# Fitting a nanobody to a MerR-type helix-turn-helix domain

A tyrosine on one of the target's helices meets four framework residues of the starting nanobody. The target is an HTH MerR-type domain-containing protein from Planctomycetota, possibly just one domain of it.

Target sequence: MRSKPIPSLLTPGRIADQLGVPLPRVLYILSTRPHIRPSARAGCLRLFNNEAVARIRHELNAIDARKGVPHEEQ

Starting nanobody: QVQLQESGGGLVQAGGSLRLSCAASGRTFSIAYMGWFRQAPGKEREFVAAINLRNGRTNYADSVKGRFTISRDNAKNTVYLQMNSLKPEDTAVYYCAALVELSDDYYKIYWGQGTQVTVSS

Here is the predicted structure of the unmutated complex.
Amino acid sequence: MRSKPIPSLLTPGRIADQLGVPLPRVLYILSTRPHIRPSARAGCLRLFNNEAVARIRHELNAIDARKGVPHEEQ
Amino acid sequence: QVQLQESGGGLVQAGGSLRLSCAASGRTFSIAYMGWFRQAPGKEREFVAAINLRNGRTNYADSVKGRFTISRDNAKNTVYLQMNSLKPEDTAVYYCAALVELSDDYYKIYWGQGTQVTVSS
């Protein structure tokens, strides 16, 4: 086990800022991809780890690739 | 809660223009963002444009930049989408979305019922 840093958890607003995307896009992904779950909650506030952030980026990239770049059908 | 009513959709020829409106009502003081998504049949709902109601910053999908403009009126609870140089690919149901901040960095999305935009060639 390596020395464990304090976990870095992000709110949806911070995720949007970190990814450089509009907050409505992040919230759309979170509302439509239930497999991307918060690591913790503080009341209604959802807190996400870096793995979840990477999954959000992947989902956004997949949407953008389907619209703007030729690739295999399906 | 918040209710959203879209209007301004319709049939238009390619190259034409339409202006969509979305009026918010109910408990609107906590609306942080308003914007538009669209959905063509059999496709995923996609982001179009949004305006941050607190600082006025706008964002657009790459596919609409330079053709669409999001704005708000003096009431701050109504937003518009001016759609110019319309293409058949813009054909979709357009949904107004409002992001209501319920607590610090906790948002709920409210959706309108949608308005149909059809662009014929």

Numbering is sequential along each chain, with no antibody scheme. That tyrosine is target Y28, touched by binder F37, E44, R45 and W111. All structures and outcomes here are computed, and no binding has been measured.

Each design alters the running best, initially the starting nanobody. Substitutions always belong to the binder.

## 1. Y33→F and Y106→D

In CDR1, Y33 rests on target L23 and P24; in CDR3, Y106 touches target C44. Are Y33→F and Y106→D together predicted to be beneficial, detrimental or neutral?

Prediction: Strongly detrimental. No reliable pose emerges, so neither the lost hydroxyl at 33 nor the ring-to-acid swap at 106 can be singled out.

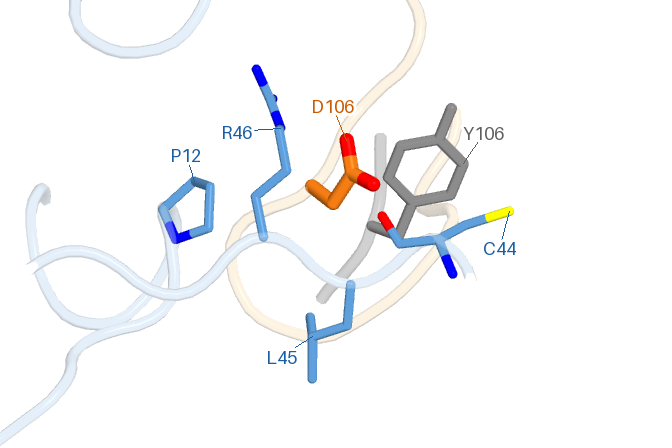
Y106→D on the earlier pose near target P12, C44, L45 and R46, with the old side chain gray, the new one orange and target residues blue. Throughout, dashed lines are the polar contacts of just the one model drawn; the text goes by what most predictions agree on, which may be fewer bonds.

## 2. Y107→V

Y107, in CDR3, lies against target L23 and L27. Does Y107→V bring stronger predicted binding than the running best?

Prediction: No, binding weakens greatly, and the binder's placement becomes uncertain. Valine is hydrophobic but probably too short to cover both leucines.

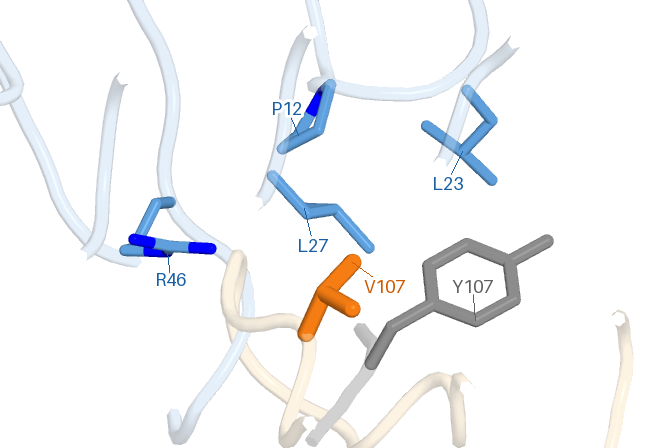
Y107→V on the earlier pose, near target L23 and L27.

## 3. Y33→W and I109→Q

Y33 contacts target L23 and P24, while CDR3's I109 grazes target S31. True or false: Y33→W with I109→Q changes predicted binding very little.

Prediction: False; binding improves, and this becomes the running best. W33 adds target P22 to its contacts, and Q109 brushes target P24, L27, Y28 and S31. The broader ring plausibly suits the prolines, though either substitution could be responsible.

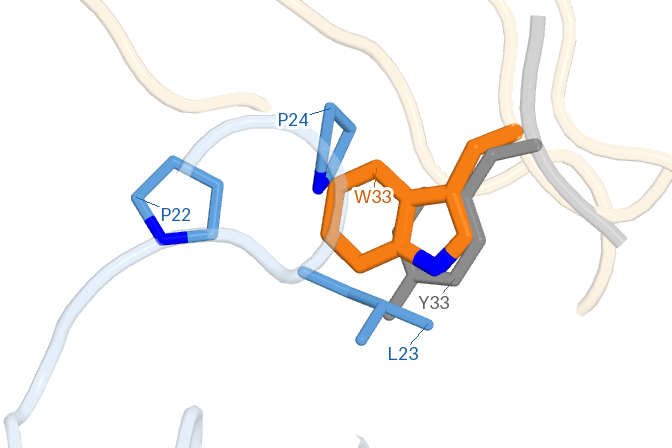
Y33→W beside target P22, L23 and P24.

## 4. W33→D

W33 covers target P22, L23 and P24. What happens to predicted binding with W33→D?

Prediction: It likely falls sharply. D33 makes no lasting contact, and binder D105 loses its hydrogen bond to the backbone of target G13. A short, charged side chain seems ill suited to this nonpolar patch.

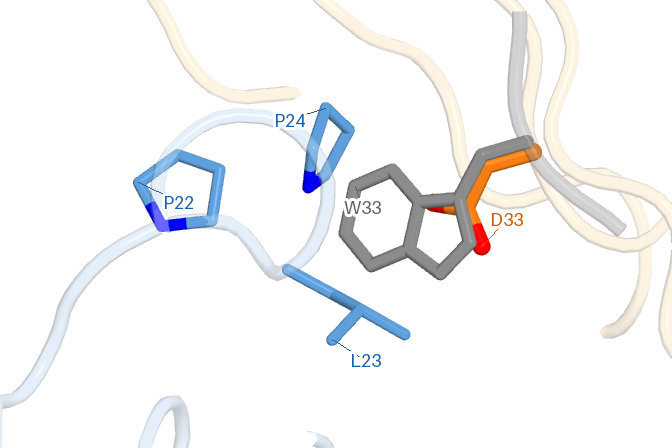
W33→D beside target P22, L23 and P24.

## 5. L99→F, D104→F, D105→Y and Q109→Y

Within CDR3, L99 contacts target L23, P24 and L27, and D105 hydrogen-bonds to target T11 and the G13 backbone. D104 grazes target L45, and Q109 skims target P24, L27, Y28 and S31. Is this set predicted to be beneficial, detrimental or neutral?

Prediction: Strongly detrimental. The pose shifts. F99 keeps only target L27, F104 has no steady partner, Y105 moves to target A42 through L45, and Y109 meets target L27 and the P24 backbone. Binder W33 and Y107 also lose contacts. Four new rings may be too bulky together.

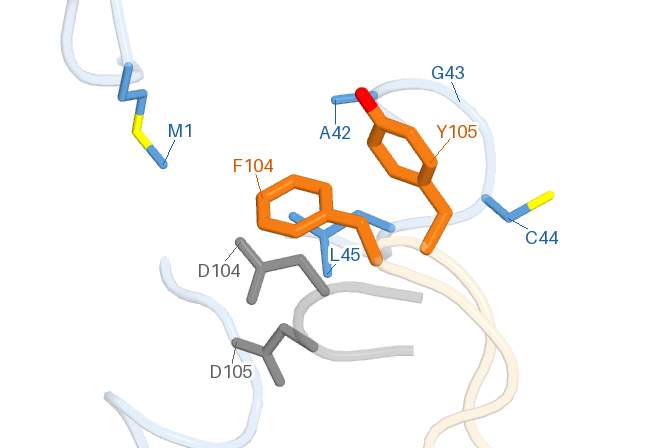
D105→Y and D104→F near target A42, G43, C44 and L45, with the old binder laid onto the new pose.

## 6. D104→V

D104 sits at the edge of target L45. Does D104→V strengthen predicted binding?

Prediction: No; binding roughly matches the running best, which stays. Valine makes the same glancing contact, suggesting that the charge here is dispensable.

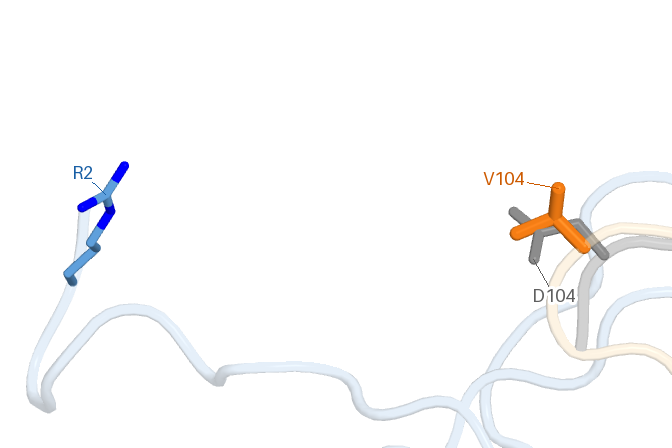
D104→V near target R2.

## 7. A50→L and N59→I

In CDR2, A50 grazes target P24 and N59 rests on target P22. True or false: A50→L with N59→I changes predicted binding very little.

Prediction: False; binding deteriorates greatly. The binder docks differently, with L50 brushing target L45 and L47, and I59 on target A42. The original pose may lack room for this pair.

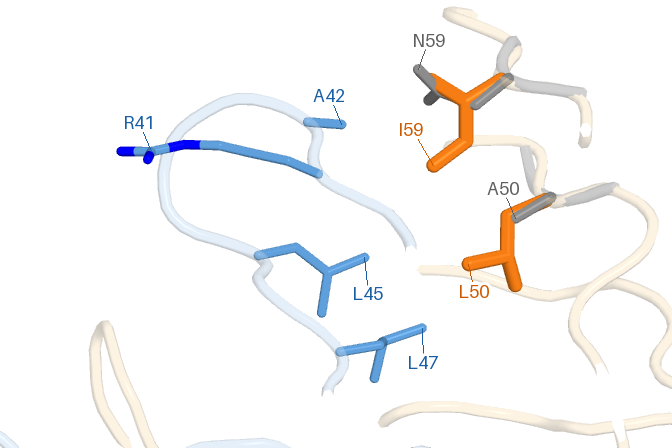
N59→I and A50→L near target R41, A42, L45 and L47, with the old binder laid onto the new pose.

## 8. A50→K, D104→I, Y106→L and Q109→P

A50 and Q109 lightly touch target P24, D104 grazes target L45, and Y106 contacts target C44. What happens to predicted binding when all four change?

Prediction: It likely drops steeply, and no dependable pose remains. Lysine could crowd the interface or proline could distort CDR3, but the cause is unresolved.

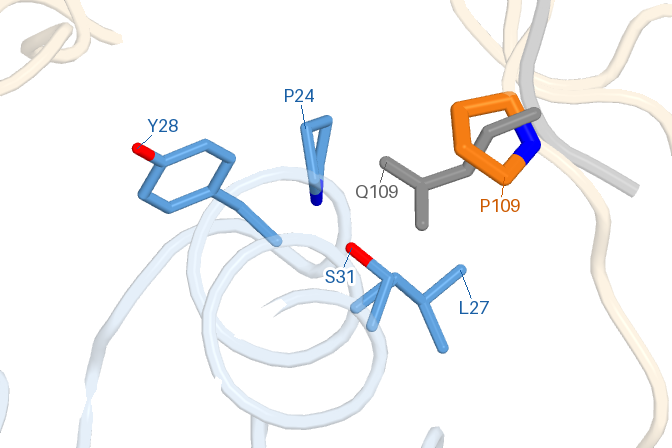
Q109→P on the earlier pose, near target P24, L27, Y28 and S31.

## 9. Y106→P

Y106 leans on target C44. Is Y106→P predicted to be beneficial, detrimental or neutral?

Prediction: Strongly detrimental. Proline still touches C44, but neighboring binder D105 loses its hydrogen bonds to target T11 and G13. Proline's restricted backbone probably pulls the loop out of position.

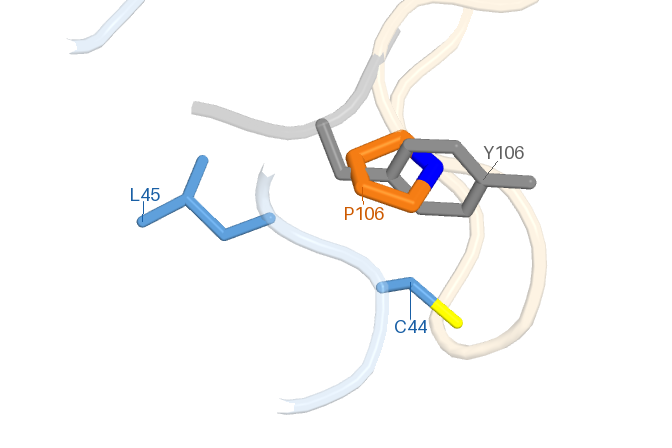
Y106→P beside target C44 and L45.

## 10. A50→Y and Q109→E

A50 is just within reach of target P24, as Q109 is of target P24, L27, Y28 and S31. Does A50→Y with Q109→E strengthen predicted binding?

Prediction: No, binding weakens greatly, with no trustworthy pose. Bulk at 50 or charge beside a largely nonpolar surface could explain it.

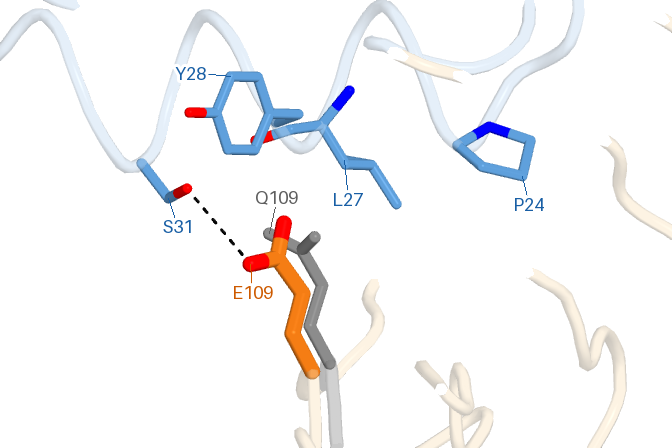
Q109→E near target P24, L27, Y28 and S31.

## 11. D105→Y

D105 hydrogen-bonds to target T11 and the G13 backbone. True or false: D105→Y alone changes predicted binding very little.

Prediction: False; binding deteriorates greatly. Tyrosine lies against target T11 and L45 but forms neither hydrogen bond. Aspartate accepts such bonds well at the start of a helix, and ring packing apparently cannot compensate.

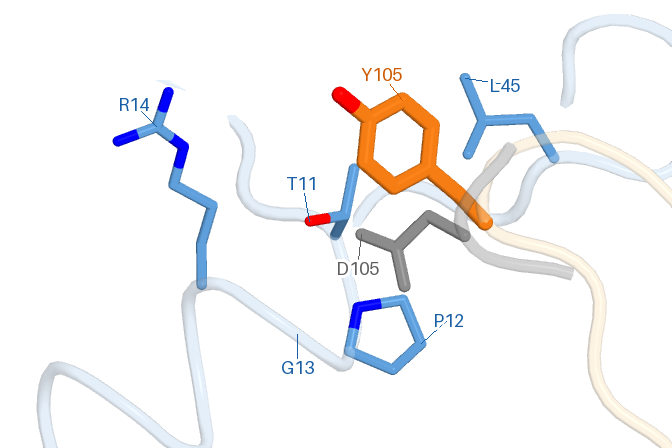
D105→Y beside target T11, P12, G13, R14 and L45.

## 12. Y107→T

Y107 spans target L23 and L27. What happens to predicted binding with Y107→T?

Prediction: It likely goes far down, and the pose is again uncertain. Polar threonine fares like nonpolar valine, which points to lost size and shape.

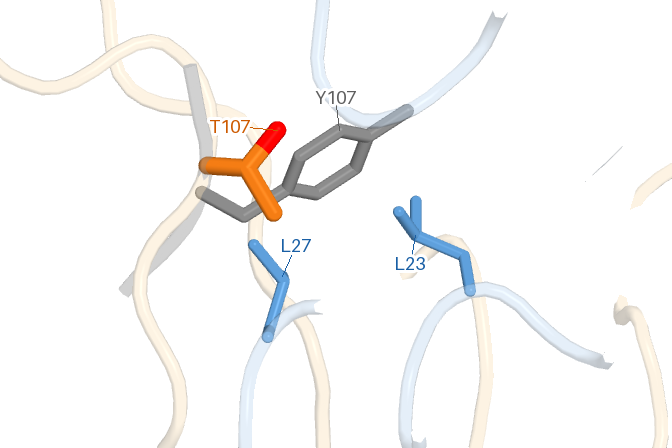
Y107→T beside target L23 and L27.

## 13. L99→M, D105→I, Y106→L and Q109→I

L99 covers target L23, P24 and L27, where Q109 also brushes the last two. D105 bonds to target T11 and G13, and Y106 touches target C44. Is this set predicted to be beneficial, detrimental or neutral?

Prediction: Strongly detrimental. M99 and I109 pack only against target L27, I105 against target L45, and L106 against nothing consistently. Binder W33 loses target P22. The missing D105 hydrogen bonds probably contribute, as in design 11.

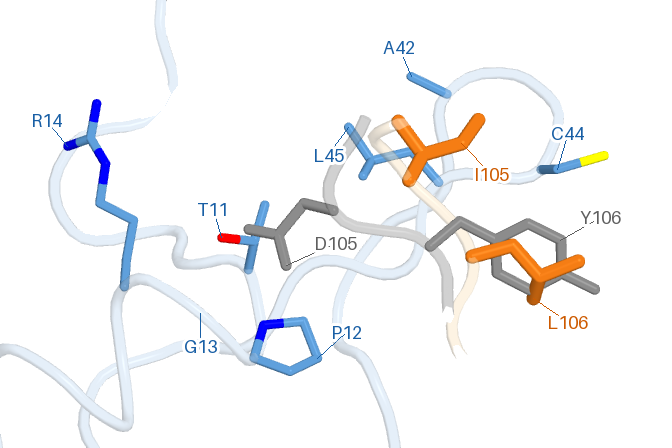
D105→I and Y106→L near target T11, G13, C44 and L45.

## 14. D104→N and Y107→F

D104 skims target L45, and Y107 contacts target L23 and L27. Does D104→N with Y107→F strengthen predicted binding?

Prediction: No, binding weakens, though less than with valine or threonine at 107. N104 still skims L45, while F107 keeps L23 but loses L27. Tyrosine's extra reach may matter, although the two effects are not separated.

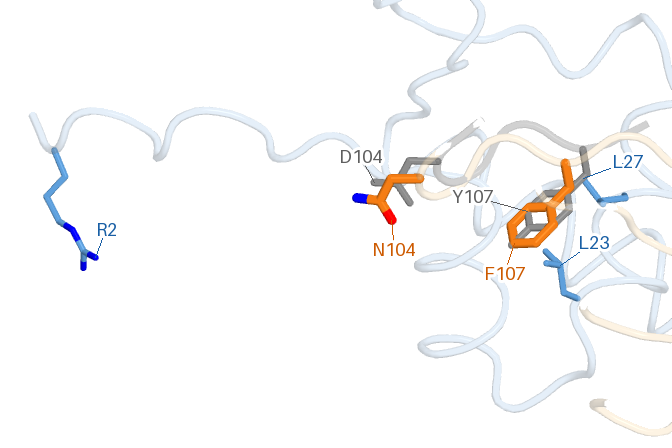
Y107→F and D104→N near target R2, L23 and L27.

## 15. D104→Y

D104 makes only slight contact with target L45. True or false: D104→Y changes predicted binding very little.

Prediction: False; binding improves, giving a new running best. Y104 settles against L45, and binder D105 gains contact with target P12. The ring probably reaches surface that valine cannot. Design 5's ring here came with other substitutions and a shifted pose.

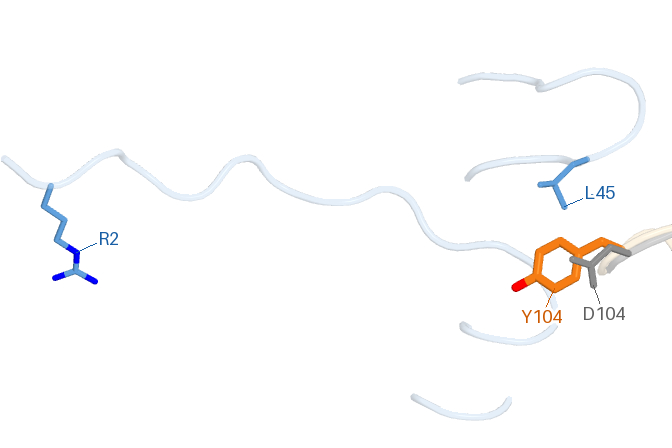
D104→Y near target R2 and L45.

## 16. L102→I, Y106→E, K108→R and Q109→M

CDR3's L102 and K108 have no steady target partners, and Y106 touches target C44. In the current running best, Q109 rests on target L27 and hydrogen-bonds to its backbone and to target S31. What happens to predicted binding with these four substitutions?

Prediction: It likely goes up, and all four are kept. E106 packs against target P12 and L45 and forms a salt bridge and a backbone hydrogen bond with target R46. M109 covers target P24 and L27, I102 grazes target C44, and R108 stays free.

Binder D105 gains packing with target G13 and a hydrogen bond to the target R14 backbone, but loses target P12 and L45; Y104 also loses L45. Glutamate's charge and methionine's nonpolar chain plausibly suit their partners, but neither is tested alone.

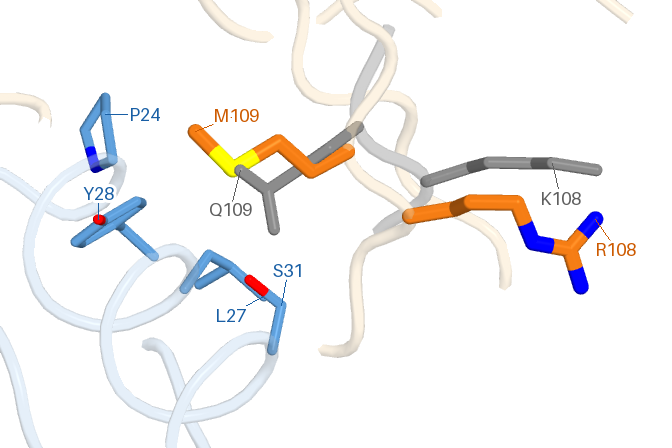
Q109→M and K108→R, shown with target P24, L27, Y28 and S31.

## What this target wants

Design 16 is the overall best, with a confidently modelled interface and much stronger predicted binding than the start. It carries Y33→W, L102→I, D104→Y, Y106→E, K108→R and I109→M.

Final nanobody: QVQLQESGGGLVQAGGSLRLSCAASGRTFSIAWMGWFRQAPGKEREFVAAINLRNGRTNYADSVKGRFTISRDNAKNTVYLQMNSLKPEDTAVYYCAALVEISYDEYRMYWGQGTQVTVSS

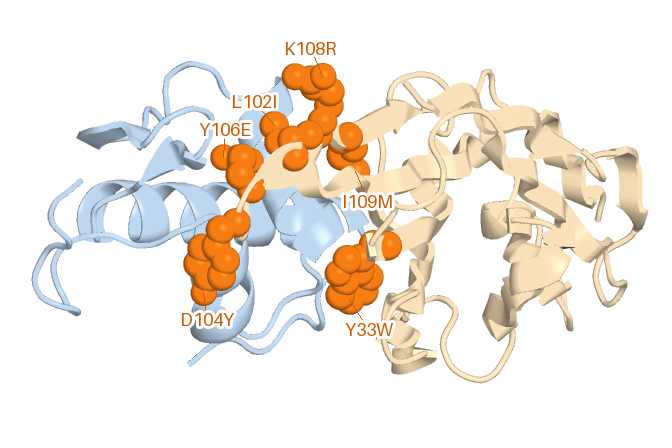
The final complex, with the target pale blue, the binder pale orange and side chains that differ from the start as orange spheres.

The predictions favor nonpolar cover for target P22, L23, P24 and L27: a large aromatic at binder 33, tyrosine at 107 and, less certainly, leucine at 99 and methionine at 109. They favor aspartate at 105 for hydrogen bonds to target T11, G13 and R14. Glutamate at 106 pairs with target R46, though the design with the shorter aspartate and Y33→F fares poorly. Tyrosine helps at 104, even if its packing does not persist.

The framework contacts around target Y28 remain, along with salt bridges from binder E44 to target R33 and R66 and from binder E46 to target K67; these positions are never varied.

The predictions disfavor aspartate at 33, small side chains at 107, proline at 106 and giving up D105. Every enlargement of binder A50 also fares poorly, though always alongside other substitutions.